Side-chain changes in a nanobody against Vibrio vulnificus SdhE

A methionine at the end of a helix, just before a glycine-histidine loop, marked this site on the FAD assembly factor SdhE from Vibrio vulnificus. Nearby helices offered leucines, valines and a few acidic side chains.

The target sequence was: MYTTEEKARIRWACRRGMLELDVVVMPFFEECFDKLSEQEQRDFVSLLECDDPDLFTWVMGHGRSENLGHASMVDKIVAHNLSKVR

The binder, a nanobody of 124 residues, started as: QVQLVESGGGLVQAGGSLRLSCAASRYPSGVIYLAWFRRAPGKEREFVAAITFFDGITYYADSVKGRFTISRDHAKNTVSLQMNSLRPEDTAVYYCAILAFVRLYSSYEIYSYWGQGTRVTVSA

Predicted starting complex, target first:
């Protein structure tokens, strides 16, 4: 379980500087992170350690990570953003 | 301008199958997903399925997983939805959508382009 201070650091890490990433990653953190299981939260935090070019590739559907936890987390992020389309 | 035309809707008995098709006149710059949504009577439009434009990675709503299959044909600018094991609760108007990243001066947004919809009715 993450503390308030740890979540603040995670939230800061969600700011990637690439506009394409910012519109999908930050909203997922704000809206879903607290609802994830402990393992899923660890997978999300680990995913944020990846480089922006890799994250961009995966979010844009141009490839998948060999790390199964990262690939699964990207799927959750994308599914969340799709569910918000009205 | 992007225009989407759905076809393949109709009346079918529960347990039956339908295949929806959507023709796009063109794809917008920044396209990332081709998708299907549906609106049941008295309800908000909801996500059904999506496929990534480039690598063909698919996503499904839980309510349709294992029963519906999305696919696309870039040569024909079409996206299709194979709907098997249909249930009365699948009754809805089904909409084709294209989702694209659009850069604005101070922001970056995901825009959606919509067809007019095709009606699917599943009788008990």
């Amino acid at each position: 379980m993450y503390t308030t201070e740890e979540k603040a650091r995670i939230r800061w890490a969600c700011r990637r500087g690439m506009l394409e990433l910012d519109v999908v990653v930050m909203p997922f953190f704000e809206e879903c992170f607290d609802k994830l299981s402990e393992q899923e939260q660890r997978d999300f935090v680990s995913l944020l350690e990846c480089d922006d070019p890799d994250l961009f590739t995966w979010v844009m559907g141009h490839g998948r990570s060999e790390n199964l936890g990262h690939a699964s987390m990207v799927d959750k992020i994308v599914a969340h953003n799709l569910s918000k389309v009205r | 301008q992007v225009q989407l035309v759905e076809s393949g809707g109709g009346l079918v008995q529960a347990g039956g199958s339908l295949r929806l098709s959507c023709a796009a006149s063109r794809y917008p710059s920044g396209v990332i997903y081709l998708a299907w949504f549906r609106r049941a009577p008295g309800k908000e439009r909801e996500f059904v399925a999506a496929i990534t434009f480039f690598d063909g990675i698919t996503y499904y709503a839980d309510s349709v997983k294992g029963r519906f299959t999305i696919s696309r044909d870039h040569a024909k600018n079409t996206v299709s939805l194979q709907m098997n094991s249909l249930r009365p609760e699948d009754t809805a108007v089904y909409y084709c959508a294209i989702l694209a990243f659009v850069r604005l001066y101070s922001s970056y947004e995901i825009y959606s382009y919509w067809g007019q919809g095709t009606r699917v009715t599943v009788s008990a």

All structures and outcomes were computed rather than measured, with each effect judged by comparing how predicted interfaces scored. Each mutant was built on the best design so far, called the reference, and compared with it. Numbering ran sequentially along each chain, without an antibody scheme.

The first mutant, Y108F with S112A in CDR3, came out ahead in the prediction and became the reference. Phe108 lay against the target's Leu19, Glu20 and Val23 as the tyrosine had, so that packing apparently needed no hydroxyl. Position 112 still only grazed target Val85, while the binder's Phe101 and Trp114 gained contacts with Val24 and Arg86, respectively.

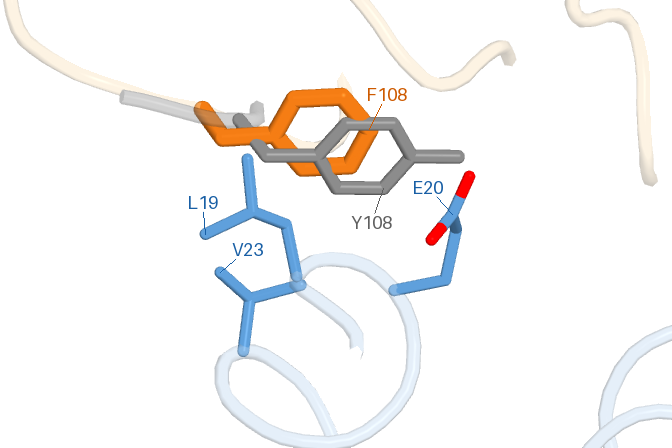
Y108F is shown with Leu19, Glu20 and Val23, with the old side chain gray, the new one orange and target residues blue. These views use one predicted model apiece and draw its polar contacts as dashes; some don't hold up in repeat predictions, and the text doesn't count them.

I32Y in CDR1, paired with Y59L in CDR2, underperformed in silico. Ile32 had rested on the target's Met60, and Tyr59 on its Asp75, Val78 and Leu82. The mutant could not be placed reliably on SdhE, leaving no new contacts to interpret.

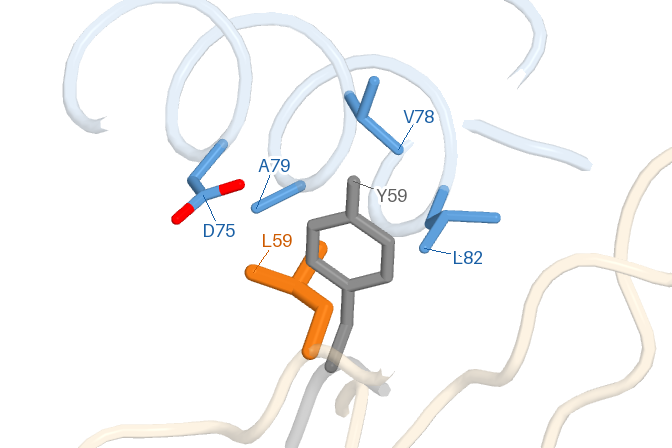
Y59L is shown with target Asp75, Val78, Ala79 and Leu82.

With I32W and Y33A in CDR1, predicted binding was far stronger, and both were kept. Tyr33 had hydrogen-bonded to the backbone of target Val59 and touched Val78 and Leu82. Trp32 took over all of this while retaining the isoleucine's contact with Met60, and Ala33 merely brushed Leu82. An indole combines a broad nonpolar face with a hydrogen-bond donor, which plausibly suited this patch, although the two changes were not separated.

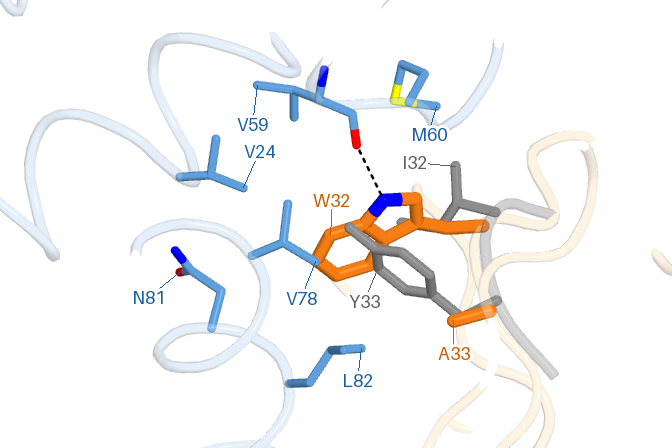
I32W and Y33A are shown with target Val24, Val59, Met60, Val78, Asn81 and Leu82.

Y59M with the CDR3 change F101R came out far behind in the prediction. Tyr59 had hydrogen-bonded to target Asp75 and lain along its helix, where methionine reached only Val78. Phe101 had covered the target's Glu20, Val23, Val24 and Met60, but arginine kept only Met60, perhaps because its charge fitted a largely nonpolar surface poorly. The binder also shifted, costing Trp32 its bond to Val59.

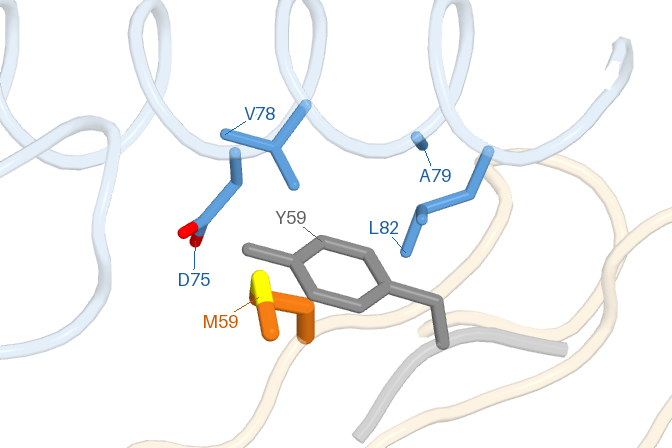
Y59M is shown with target Asp75, Val78, Ala79 and Leu82.

When W32Y was combined with L99N in CDR3, the modelled interaction got much weaker. Tyr32 preserved the bond to target Val59 but lost Val78, and Asn99 moved from Val85 to Leu82. The binder's Asp55 and Tyr59 also lost hydrogen bonds. Either the smaller ring or a polar amide amid hydrophobic groups could have contributed.

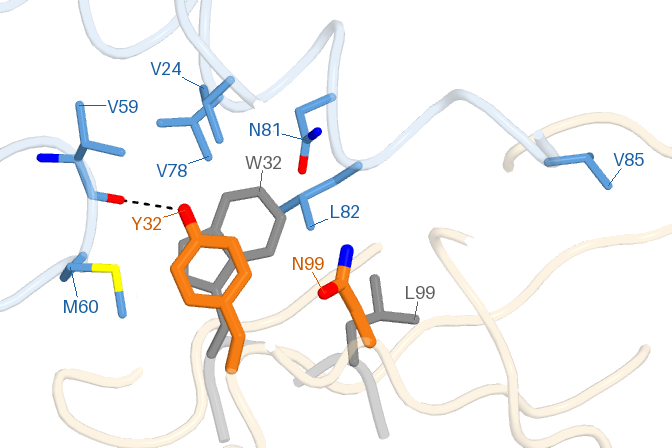
W32Y and L99N are shown with target Val59, Met60, Val78, Leu82 and Val85.

The CDR2 pair F54I and I57D was predicted to strengthen binding and entered the reference. Ile54 leaned on target His62 as phenylalanine had, while Asp57 gave up the isoleucine's contact with Arg64 and scarcely reached Gly61. These contacts did not explain the gain.

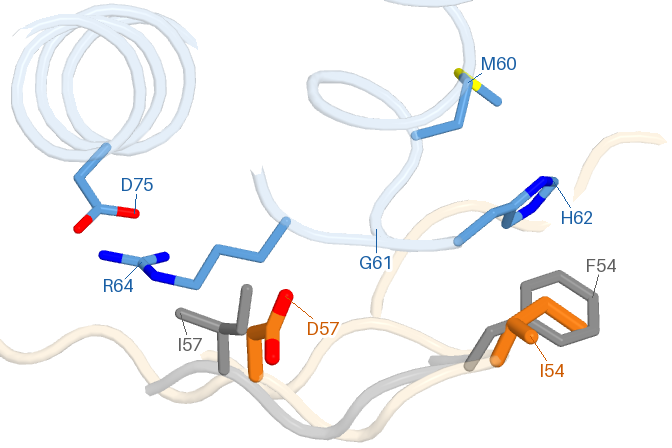
F54I and I57D are shown with target Met60, Gly61, His62, Arg64 and Asp75.

Predicted binding was weaker with D55G in CDR2 and F101L. Gly55 kept a backbone hydrogen bond to target Gly61 but lost the aspartate's packing on that loop and its bond to Gly63. Leu101 held only Met60, suggesting that it could not span the surface the aromatic ring had covered.

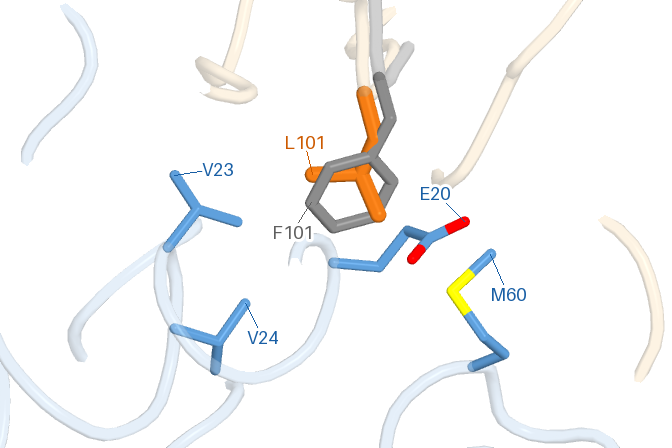
F101L is shown with target Glu20, Val23, Val24 and Met60.

L99M with F108W left the modelled interaction about the same, so the reference stood. Met99 traded target Val85 for Leu82, and Trp108 touched only Leu19. In the binder's framework, Phe37 gained contacts near the target's C-terminus as Trp114 lost them, so gains and losses may have cancelled.

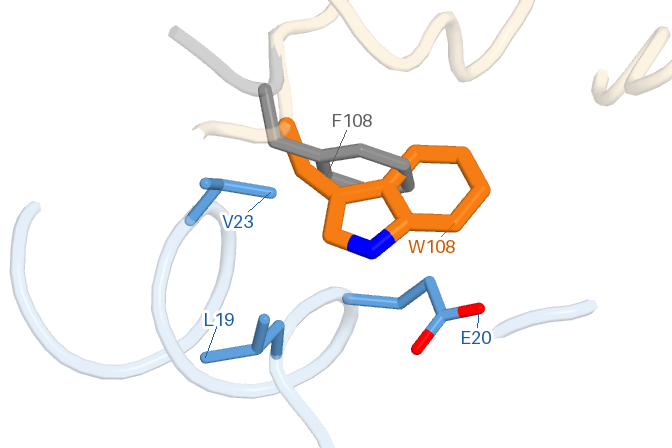
F108W is shown with target Leu19, Glu20 and Val23.

The CDR3 mutant carrying F101M and I110L underperformed by a wide margin in silico. Met101 retained the target's Glu20 and Met60 but let go of Val23 and Val24, while Leu110 left Val23 for Asn81 and Val85. Both replacements were hydrophobic, so shape and coverage of the valine pair probably mattered.

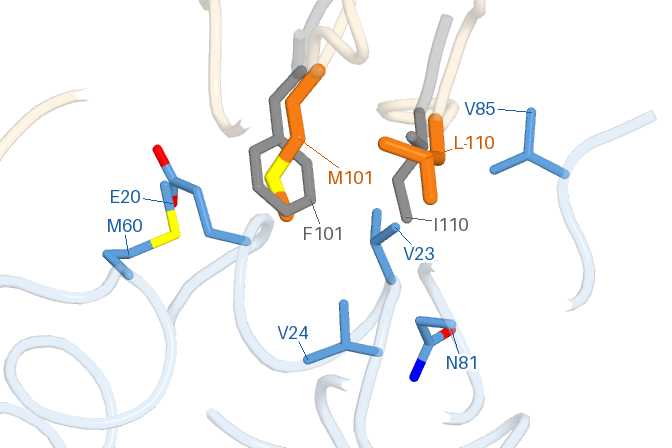
F101M and I110L are shown with target Glu20, Val23, Val24, Met60, Asn81 and Val85.

F108E and its neighbour E109M were together predicted to weaken binding. Of the ring's target contacts, Glu108 kept only Leu19, and it brought a negative charge close to Asp22, a likely source of repulsion. Position 109 stayed at the fringe of the interface.

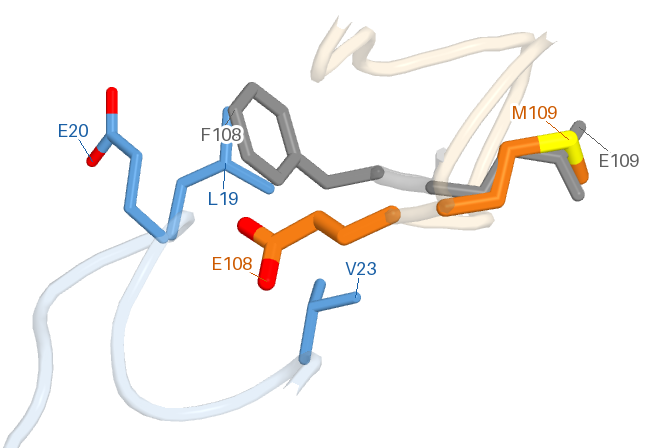
F108E and E109M are shown with target Leu19, Glu20 and Val23.

V31I in CDR1 with D55G came out roughly level in the prediction and was not kept. Ile31 skimmed target Met60, where valine had made no lasting contact, and Gly55 again retained just the backbone bond to Gly61. The aspartate side chain thus seemed dispensable, which pointed to F101L as the likelier cause of the earlier loss.

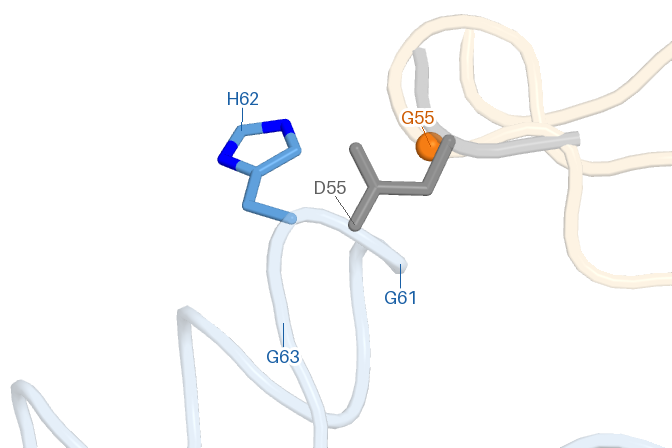
D55G is shown with target Gly61, His62 and Gly63.

With W32Y and D55L, predicted binding fell sharply. The changes removed the indole that bridged target Met60 and the Val78 helix, along with the aspartate beside the Gly61 loop. No trustworthy arrangement of the complex emerged, so the roles of their replacements remained unknown.

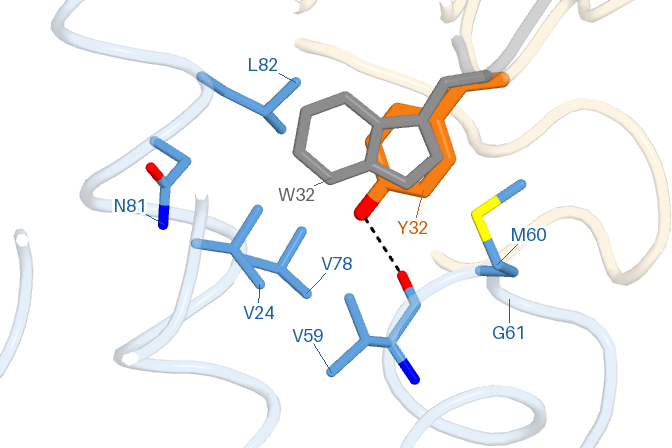
W32Y is shown with target Val59, Met60, Val78, Asn81 and Leu82.

I54T plus Y59H came out behind in the prediction. Thr54 stayed on target His62 and added a hydrogen bond to it. His59 kept Val78 and Leu82 but lost Ala79 and the bond to Asp75, suggesting that the shorter ring cost more than the new bond returned.

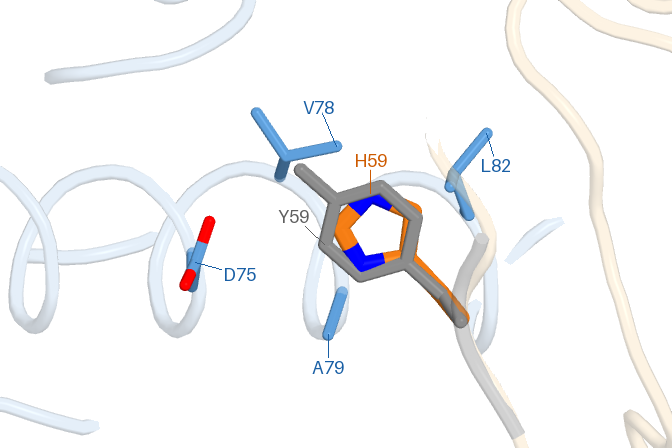
Y59H is shown with target Asp75, Val78, Ala79 and Leu82.

D55S with I110F made the modelled interaction far weaker. Ser55 hydrogen-bonded to target Gly61 but lost His62 and Gly63, and Phe110 settled on Val85 instead of Val23. Since position 55 had apparently tolerated glycine, suspicion fell on the loss of Ile110, though that change was never tested alone.

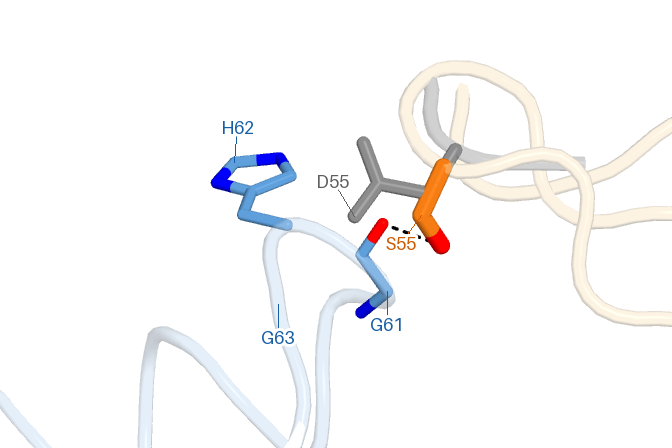
D55S is shown with target Gly61, His62 and Gly63.

A33F with D55G outperformed the reference in silico and replaced it. Phe33 pressed against target Val78 and Leu82, a surface alanine had hardly reached. The binder's Trp32 released Leu82 but gained packing on Val24 and Val59, while Gly55 only brushed Gly61. Fuller hydrophobic coverage was a plausible explanation for the pair's gain.

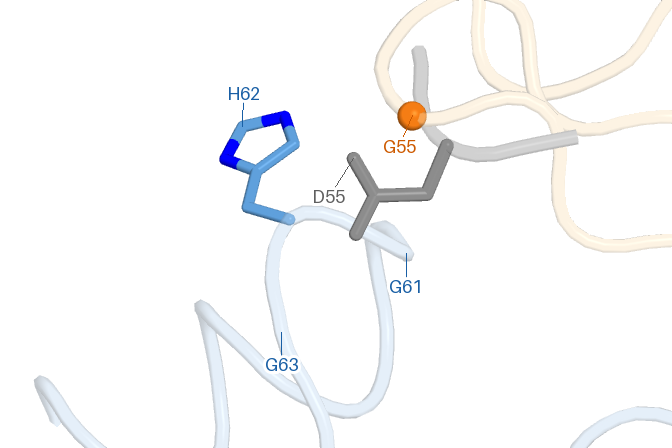
D55G is shown beside target Gly61, His62 and Gly63.

F33M with F101Y was predicted to weaken binding greatly. Met33 kept target Leu82 but lost Val78. Tyr101 gained a hydrogen bond to the Glu20 backbone but lost Val24, and the binder's Tyr59 no longer bonded to Asp75. The added hydroxyl apparently could not make up for these losses.

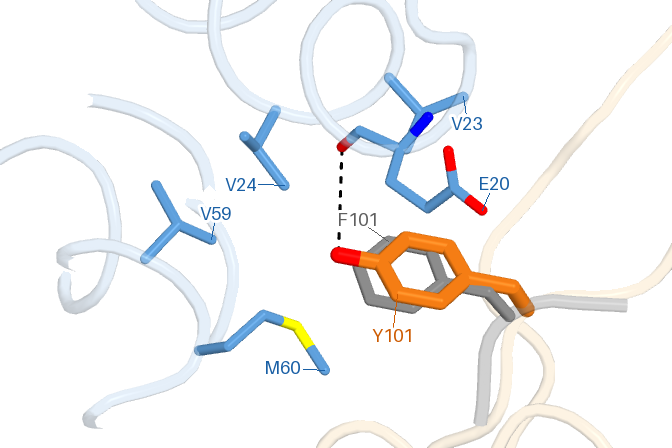
F101Y is shown with target Glu20, Val23, Val24, Val59 and Met60.

The best design overall carried I32W, Y33F, F54I, D55G, I57D, Y108F and S112A. Its interface was modelled with confidence, and its predicted binding was far stronger than that of the start.

Its sequence was: QVQLVESGGGLVQAGGSLRLSCAASRYPSGVWFLAWFRRAPGKEREFVAAITFIGGDTYYADSVKGRFTISRDHAKNTVSLQMNSLRPEDTAVYYCAILAFVRLYSSFEIYAYWGQGTRVTVSA

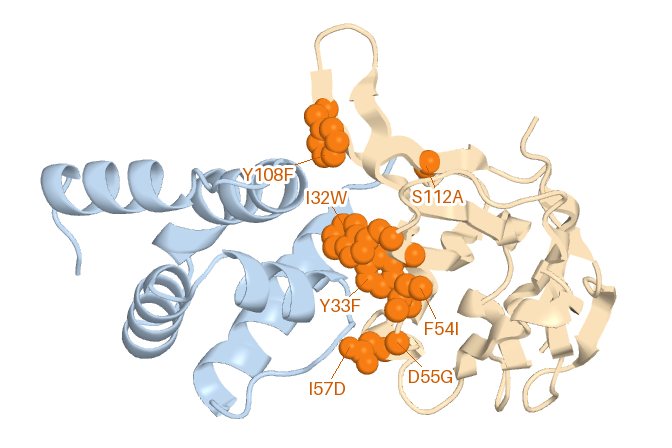
The final complex is shown with the target pale blue, the binder pale orange and side chains that differ from the start as orange spheres.

Taken together, the predictions favored aromatic side chains fitted to SdhE's nonpolar patches. In CDR1, they favored tryptophan at 32, covering target Met60 and bonding to the Val59 backbone, with phenylalanine at 33 on Val78 and Leu82. In CDR2, they favored tyrosine at 59, long enough to pack on that same helix and bond to target Asp75. In CDR3, they favored phenylalanines at 101 and 108 over the target's Leu19 to Val24 stretch, with isoleucine retained at 110. The binder's Phe37, Leu99 and Trp114 supplied hydrophobic cover for target Val85, while positions 54, 55 and 57 had more latitude.

The predictions disfavored mutants that shrank Trp32, replaced Tyr59, Phe101 or Ile110, or put an acid at 108 near target Asp22. Because changes came in pairs, these preferences remained inferences, but extra hydrogen bonds repeatedly failed to rescue mutants that gave up packing at those positions.